# Side-chain swaps in a nanobody designed against HgiCI

Our target is the type II restriction enzyme HgiCI from Herpetosiphon aurantiacus.

Target sequence: MNYQRSFEDLEFNAIKWWPQELSATVAEASVLPILISSQDLFISILKLSGTHPEQIFDVINAAQISANLFLKHLVVLADYGGEMIKRLGKEFQEIFPRMDSTLEYYMNYTFKGEQYTYIFKKLPIKGLDNSKLAIDGKAIIEIKPLSDLYRDMIMILLYGSTTEQFNLAGLEKCEIGTILGKNEIIYTYITQKYLYVSRITNGANTNSLGQIAQTYVCDILSKYLPNDYSVTRNGKILLSDLNSQDSTKTSFDILVEFADKKVGIEVSFQVTTNSTIERKAGQARDRQNRMHAHYYWIAYVIDGAGNFERSGAVRAICRYSDCTVAYSESEIAVLAAFIQEKFNA

Starting nanobody, numbered sequentially along the chain: QVQLVESGGALVQPGGSLRLSCAASGFTFSSYWMRWYRQAPGKEREWVAAITSSGSSLTYEDSVKGRFTISRDDARNTVYLQMNSLKPEDTAVYYCAAERWTFKETVDSGNSERTYYDHWGQGTQVTVSS

Structure prediction before any mutation:
């Protein structure tokens, strides 16, 4: 049975985002899970909106996504945060020209090589901010209809980079309209942007997410393993060698034991990139050698879009691991099968 | 029983102005994009101007930009093309067209069956000649 995986096989089986079973728990800590759970719908809207510059509004209505959630996706992807939204509101009349005949403000924009003039229906307004758009905190779950204000904001976030005023108020970031209907580009753009955008939405709850992920792995392992196997978090093993001057115990995120047999399991789920996976990768060869010297095994549970951006580190882990799996229940069941195979041999 | 009827085509001198109208019936006018096309003798039909169903986005072919203005009046179910500074090369039959994408009401999120509709008028002749 092949438990040693290549980077490509591991990534193919990766969920990259939180399992559905954990969505409510994570949602209490961050708006990122609601963005992730609606991402496929958001991508579908972008794919279907490539024929006409305002077609996206008919698609939004047909998809029945709330206007504020759709706008939040654009704000997050464009990195057009609340300070830029406030600045846009304060400087609106200086940025956008006004029609002499109607006194309405307008934006010249480009869609698929053709120039259009968009006439604002609601903007400018006093005190434009995230609160008025219902895109912060718990307000994101409120269902807002596609009002004239949301239409105006969505047009700016889609096409602002194509205007003559693109270098004002961060409009150069507002480029998503240029990729509408371009399926290959949409996936690349979204994948790249979501890896870095979580810093905006939830940096403070990273430790809680890690603990949730470890508990999930333990719960699934306990489901598939015999009841007489011990599954413990933060287990320690004394790994001495023949010439050891070091009696320090070695820690594992999860330790599975039965009789004198042990599997040490390292767990990493990172939706944003950080150096944790590189540290684990740097230790992988030595930890495997030391486990094998005692007739023990080492395994890894690796997932999260941020971890797969560090391909060198993940390749090193796969090379020096006895079993490497992703976070889905079916993947953790493979780890359970590996443990049973080794313990029954 | 969809109908688009253009009117206002006439003979004018270079530099003159005309306003074309296109009256619509038999469909929900406010849900449709409206476009003007023209076809000069011996040439393929070419796009001239467009206005979205909301009236919020306008676009023009380069040769008419700054001279032509598209507008719509949803209360009268009518789209207009105001043509100023007319040139001999503007001589053509002008057609009104309406188009719409629509979606089946969905019980399941993200499931969209798209249906495309277009409707065309009979055209109105514009001649710019001294």
């Amino acid at each position: 049975m092949n438990y040693q995986r290549s980077f490509e096989d591991l990534e193919f089986n990766a969920i990259k985002w939180w399992p559905q079973e954990l969505s409510a728990t994570v949602a209490e800590a961050s708006v990122l899970p609601i963005l992730i759970s609606s991402q496929d719908l958001f991508i579908s809207i972008l794919k279907l909106s490539g024929t006409h510059p305002e077609q996206i509004f008919d698609v939004i209505n047909a998809a029945q996504i709330s206007a504020n959630l759709f706008l939040k996706h654009l704000v997050v992807l464009a990195d057009y945060g609340g300070e830029m939204i406030k600045r846009l509101g304060k400087e609106f009349q200086e940025i956008f020209p006004r029609m002499d005949s109607t006194l309405e403000y307008y934006m010249n924009y480009t869609f698929k090589g053709e120039q259009y003039t968009y006439i604002f229906k609601k903007l400018p307004i006093k005190g434009l901010d995230n609160s008025k758009l219902a895109i912060d905190g718990k307000a994101i779950i409120e269902i807002k209809p596609l009002s004239d204000l949301y239409r105006d904001m969505i047009m700016i976030l889609l096409y602002g980079s194509t205007t003559e005023q693109f270098n004002l108020a961060g409009l150069e970031k507002c480029e998503i309209g240029t990729i509408l209907g371009k399926n290959e580009i949409i996936y690349t753009y979204i994948t790249q942007k979501y890896l870095y955008v979580s810093r905006i939405t939830n940096g403070a709850n990273t430790n809680s997410l890690g603990q949730i992920a470890q508990t999930y792995v333990c719960d699934i392992l306990s489901k598939y393993l015999p009841n007489d196997y011990s599954v413990t978090r933060n287990g320690k093993i004394l790994l001495s060698d023949l010439n050891s001057q070091d009696s320090t115990k070695t820690s594992f995120d999860i330790l599975v034991e039965f009789a004198d047999k042990k599997v040490g399991i390292e767990v990493s789920f990172q939706v944003t990139t950080n150096s944790t996976i590189e540290r684990k990768a740097g230790q992988a060869r030595d930890r495997q050698n030391r486990m094998h010297a005692h007739y023990y095994w080492i395994a890894y549970v690796i997932d999260g879009a941020g971890n797969f951006e560090r391909s060198g580190a993940v390749r090193a882990i796969c090379r020096y691991s006895d079993c490497t799996v992703a976070y889905s229940e079916s993947e953790i069941a493979v780890l359970a099968a590996f443990i049973q195979e080794k313990f029954n041999a | 029983q969809v109908q688009l009827v253009e009117s206002g085509g006439a003979l004018v001198q270079p530099g003159g102005s005309l306003r074309l109208s296109c009256a619509a019936s038999g469909f929900t006018f406010s849900s449709y994009w409206m476009r003007w096309y023209r076809q000069a003798p011996g040439k393929e039909r070419e796009w001239v101007a467009a206005i979205t169903s909301s009236g919020s986005s306008l676009t023009y072919e380069d040769s008419v930009k700054g001279r032509f203005t598209i507008s719509r009046d949803d209360a009268r179910n009518t789209v207009y093309l105001q043509m100023n500074s007319l040139k001999p090369e503007d001589t053509a039959v002008y057609y009104c067209a309406a188009e719409r994408w629509t979606f089946k009401e969905t019980v399941d999120s993200g499931n969209s069956e798209r249906t495309y509709y277009d409707h065309w008028g009979q055209g109105t002749q514009v001649t710019v000649s001294s």

Every structure and effect here is computed rather than measured, with each effect resting on a prediction of the interface.

## T to R at position 52

We begin in the binder's CDR2, swapping T for R at position 52. The threonine lies against target E54 and hydrogen bonds to it. We assess this mutant for binding, and it is predicted to bind less strongly than the running best, our starting design.

The complex has no reliable pose. Arginine might seem a natural partner for glutamate, but it is probably too long for this spot. We keep threonine.

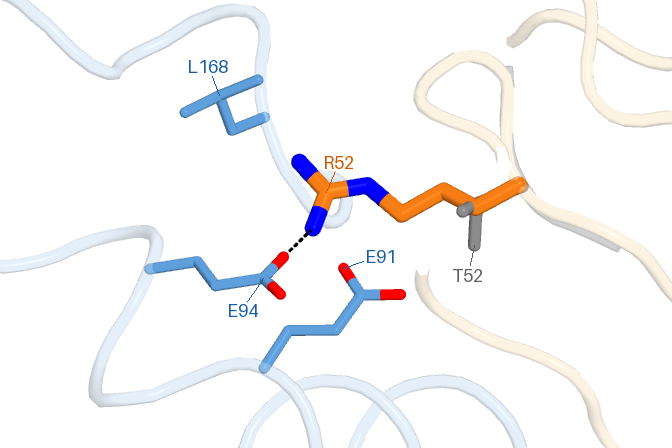
T to R at position 52, with the old binder laid onto the new pose, the old side chain gray, the new one orange, and target E91, E94 and L168 blue. In every panel, a dashed line is a polar contact in that particular model; the description keeps to bonds found in a majority of the models.

## S to Y at position 57

Also in CDR2, S57 rests against target E54 and hydrogen bonds to both E54 and Y109. With tyrosine in its place, predicted binding is weaker than that of the running best.

The binder cannot be placed with confidence. Tyrosine keeps a hydroxyl, but carries it on a large ring, presumably too far out to make the same bonds. Serine stays.

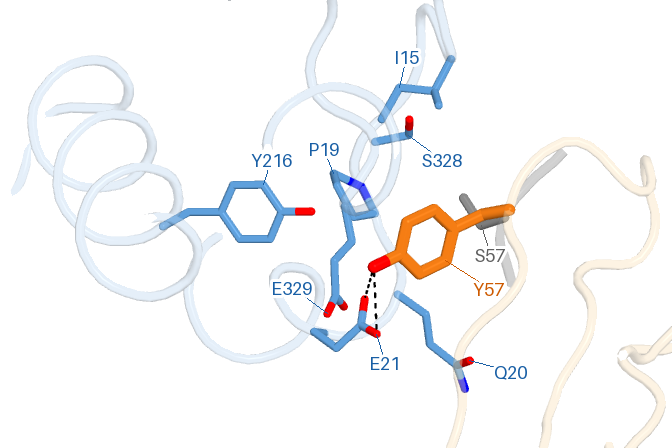
S to Y at position 57, with the old binder laid onto the new pose, near target residues including P19, Q20, E21 and Y216.

## R to Y at position 114

Over in CDR3, R114 hydrogen bonds to the backbone of target L48, in a helix. Under the swap to tyrosine, interaction with the target is predicted to be disfavoured.

Again there is no trustworthy pose, so we can only guess that a rigid ring fits poorly where a flexible chain reached the backbone. The starting design remains the running best.

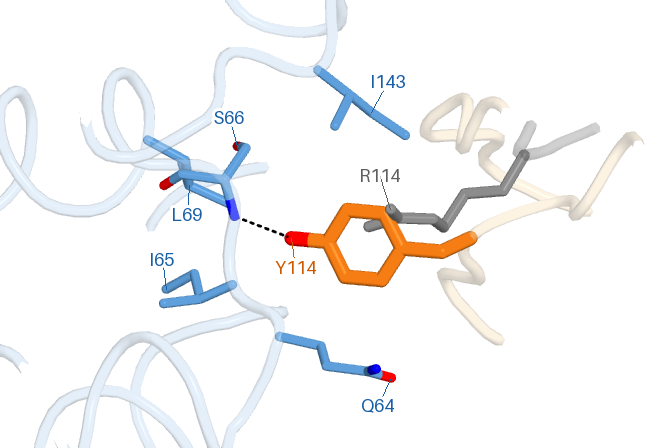
R to Y at position 114, with the old binder laid onto the new pose, near target Q64, I65, S66, L69 and I143.

## T to S at position 52

Now we swap T52, which touches and hydrogen bonds to target E54, for serine. This mutant is predicted to bind far more strongly than the running best.

Serine keeps the hydrogen bond without the packing, and binder W33 gains a contact with target Y116. Removing threonine's methyl group may let the surfaces settle together while preserving the useful hydroxyl. We carry S52 forward.

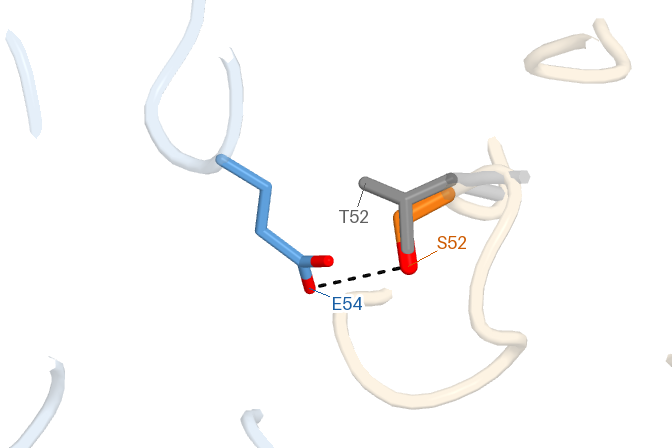
T to S at position 52, beside target E54.

## R to S at position 114

In our new running best, R114 hydrogen bonds to target T51 as well as the L48 backbone. What about serine here? Its computed binding is about on par with that of the running best.

S114 makes no lasting contact. Elsewhere, binder K65 gains a hydrogen bond to target Q115, while binder V107 trades packing on target A62 for L41 and bonds through its backbone to target S44. These gains may offset the losses, or arginine may contribute little overall. We leave this swap behind.

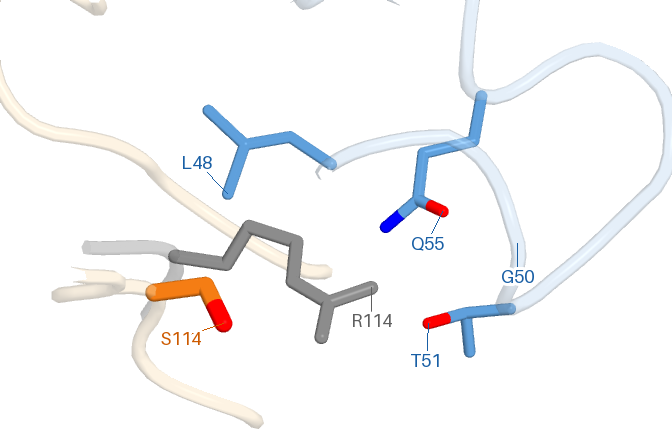
R to S at position 114, with target L48, G50, T51 and Q55.

## S to K at position 56

S56, in CDR2, lies along a target strand. It touches Y118, pairs backbone to backbone with I119, and also bonds its hydroxyl to the I119 backbone. With lysine here, we expect from the model that interaction will be heavily disfavoured.

No dependable pose emerges. Lysine removes the hydroxyl and adds a long, charged chain, which probably cannot be accommodated so close to the strand. We keep serine.

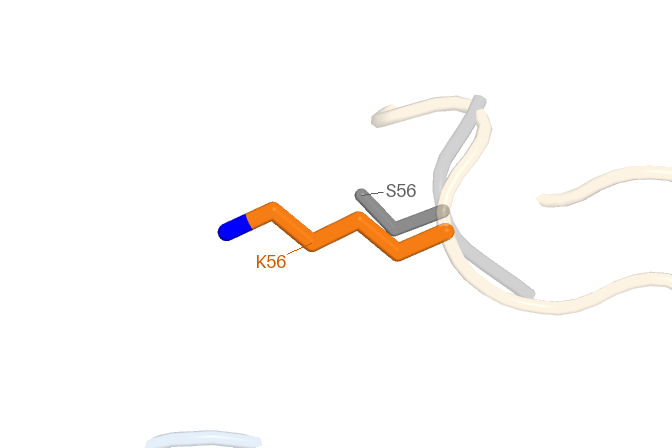
S to K at position 56, with the old binder laid onto the new pose and no target residue near enough to draw.

## R to L at position 114

Next, leucine replaces R114, whose hydrogen bonds go to target T51 and the L48 backbone. The mutant is predicted to bind about as strongly as the running best.

Leucine only grazes target L48, T51 and Q55. Binder W47 picks up target E114, while binder V107 stops packing against target A62 and A63. Once more, arginine's bonds seem dispensable, but a hydrophobic replacement brings no evident benefit. The running best is unchanged.

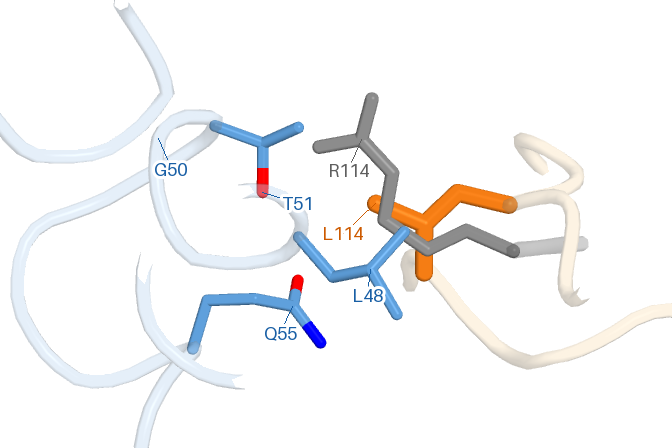
R to L at position 114, with target L48, G50, T51 and Q55.

## R to Q at position 114

Take that same arginine, bonded to target T51 and the L48 backbone, and make it glutamine. Here the modelled binding is stronger than that of the running best.

Glutamine keeps the bond to L48 and gives up T51. Binder K65 now hydrogen bonds to target Q115, and the backbone of binder S109 to target S44. A shorter, neutral donor may reach L48 while letting CDR3 sit more comfortably. We carry Q114 forward alongside S52.

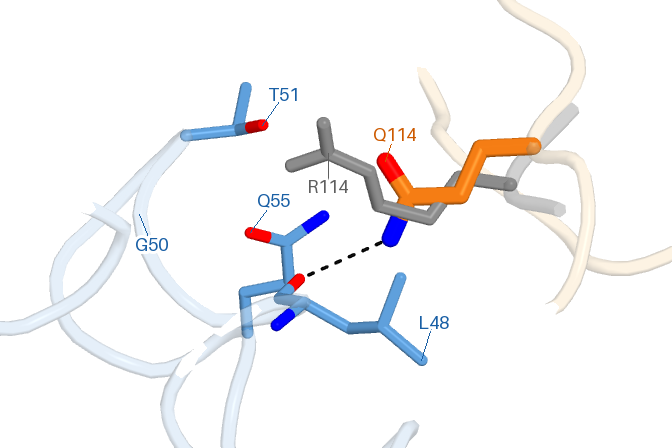
R to Q at position 114, with target L48, G50, T51 and Q55.

## G to T at position 110

G110, in CDR3, only brushes target S44. Under a swap to threonine, the predicted interaction is disfavoured relative to the running best.

Threonine finds no consistent partner. Binder S112 gains packing on target L48, but the bonds from binder K65 to target Q115 and binder S109 to target S44 disappear. The loop may need glycine's freedom to bend, which a branched side chain restricts. Glycine stays.

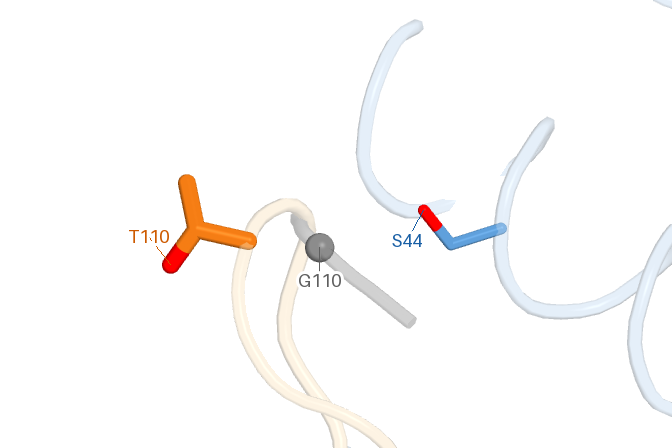
G to T at position 110, near target S44.

## Q to M at position 114

Now methionine replaces Q114, our hydrogen bond donor to the backbone of target L48. This mutant is predicted to bind less strongly than the running best.

Methionine leans on target Q55 but cannot make that bond, and binder S109 loses its bond to target S44. Binder W47 and T59 gain contacts with target E114, apparently without making up the difference. Since the two side chains are similar in length, glutamine's advantage probably lies in its amide. We keep Q114.

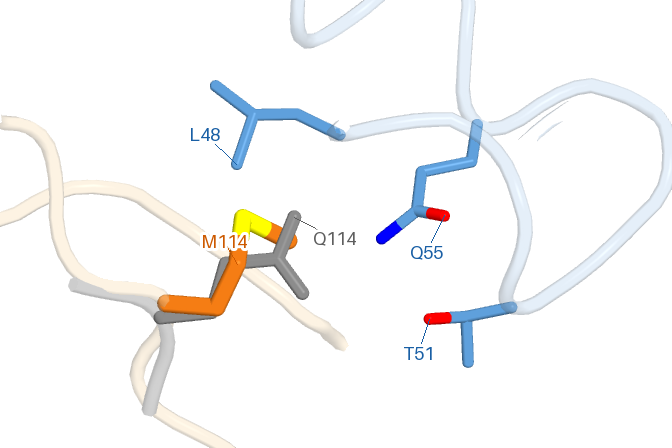
Q to M at position 114, with target L48, T51 and Q55.

## E to V at position 105

E105, in CDR3, has no stable contact with the target, and we swap it for valine. The computed binding is stronger than that of the running best.

Valine nestles against target L48, A62 and A63, a nonpolar helical patch that plausibly suits it better than a charged glutamate. Its neighbours adjust too. Binder F103 gains target D58, the backbone of binder T106 bonds to target S44, and binder V107 leaves target A62 and A63 for L41. V105 joins the running best.

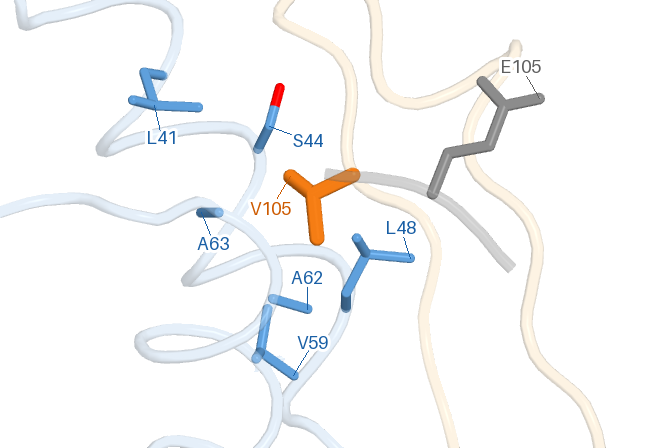
E to V at position 105, with the old binder laid onto the new pose, among target L41, S44, L48, V59, A62 and A63.

## S to V at position 56

Back in CDR2, S56 touches target Y118 and holds the I119 backbone through both its own backbone and its hydroxyl. With valine here, interaction is predicted to be strongly disfavoured.

Valine keeps the backbone pairing and packs against target Y118, I119 and K121, and binder W47, W101 and S109 also gain contacts. Yet the hydroxyl bond is gone, as is the backbone bond from binder S54 to target K121. Together with the lysine result, this suggests that extra packing cannot replace a small, precisely placed polar group here. We keep serine.

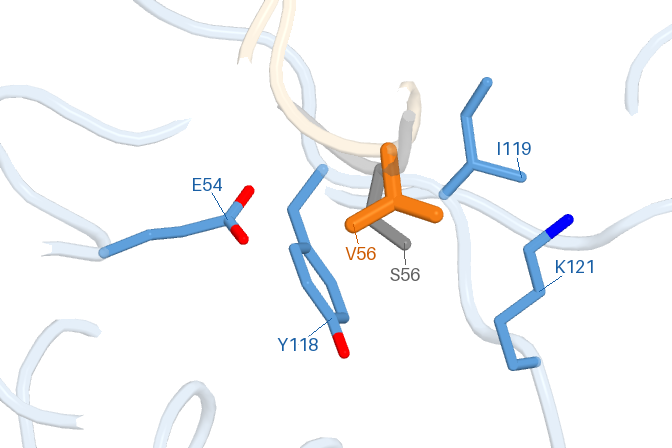
S to V at position 56, with target E54, Y118, I119 and K121.

## V to S at position 107

V107, in CDR3, sits against target L41 and bonds through its backbone to target S44. Swap in serine, and the mutant is expected to bind about as strongly as the running best.

Serine touches target D40 instead and retains the backbone bond. Binder S109 gains hydrogen bonds to target S44 and K47, and binder W101 meets target H52. The backbone may matter more here than the side chain, or the new contacts may compensate. We stay with valine.

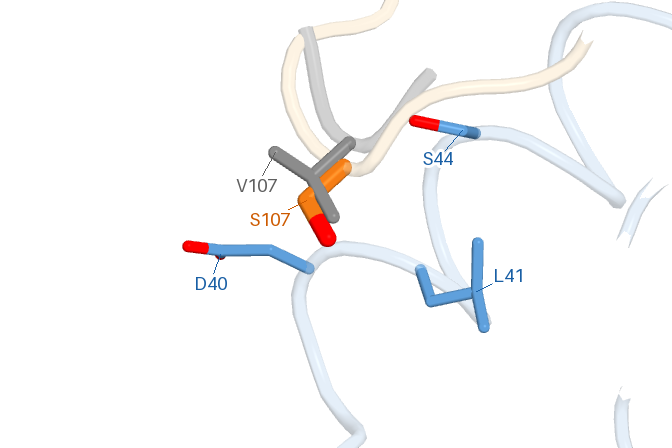
V to S at position 107, with target D40, L41 and S44.

## F to Q at position 103

F103, in CDR3, lies across Q55, D58 and V59 on a target helix. With glutamine in its place, predicted binding is far weaker than that of the running best.

Glutamine reaches only V59. Along the loop, binder V105 loses target L48, binder T106 its bond to target S44, and binder V107 its contact with target L41, although binder W33, L58 and W101 gain contacts. The broad aromatic ring likely both covers the helix and braces its neighbours. We keep phenylalanine.

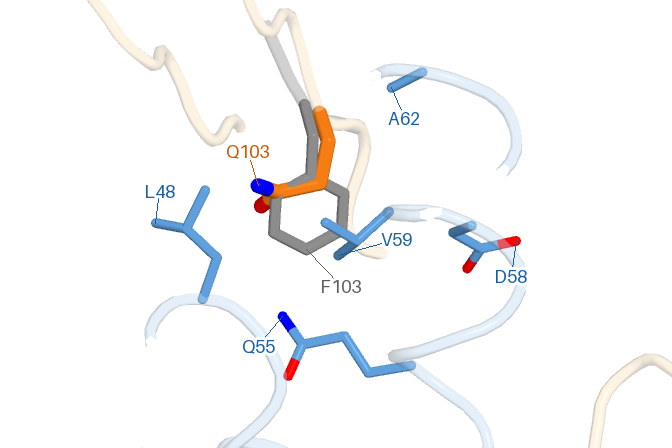
F to Q at position 103, with target L48, Q55, D58, V59 and A62.

## T to S at 52, E to V at 105 and R to Q at 114 together

The best design in this series carries these three swaps. It is predicted to bind far more strongly than the start, with a confidently modelled interface.

Its sequence: QVQLVESGGALVQPGGSLRLSCAASGFTFSSYWMRWYRQAPGKEREWVAAISSSGSSLTYEDSVKGRFTISRDDARNTVYLQMNSLKPEDTAVYYCAAERWTFKVTVDSGNSEQTYYDHWGQGTQVTVSS

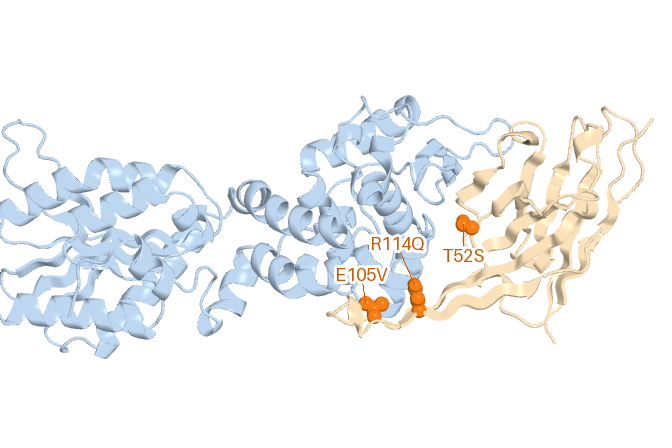
The whole final complex, with the target pale blue, the binder pale orange and side chains that differ from the start as orange spheres.

So what does HgiCI want from a binder? In CDR2, the predictions favour small hydroxyl side chains: S52 and S57 at target E54, and S56 at the backbone of target I119. The backbones of binder S56 and L58 also pair with the target strand. Binder W33, R35 and E99 surround target H52, though no swap tests them.

In CDR3, the predictions favour an aromatic ring at 103 and a compact hydrophobic residue at 105 against the target helices. They also favour glycine at 110 and a neutral amide at 114 that reaches the backbone of target L48. Position 107 accepts valine or serine.

They argue against bulk or branching at binder positions 52 and 56, tyrosine at 57, glutamine at 103, glutamate at 105, threonine at 110, and tyrosine or methionine at 114. Above all, they discourage trading a close-fitting hydrogen bond for a side chain that merely touches more of the target.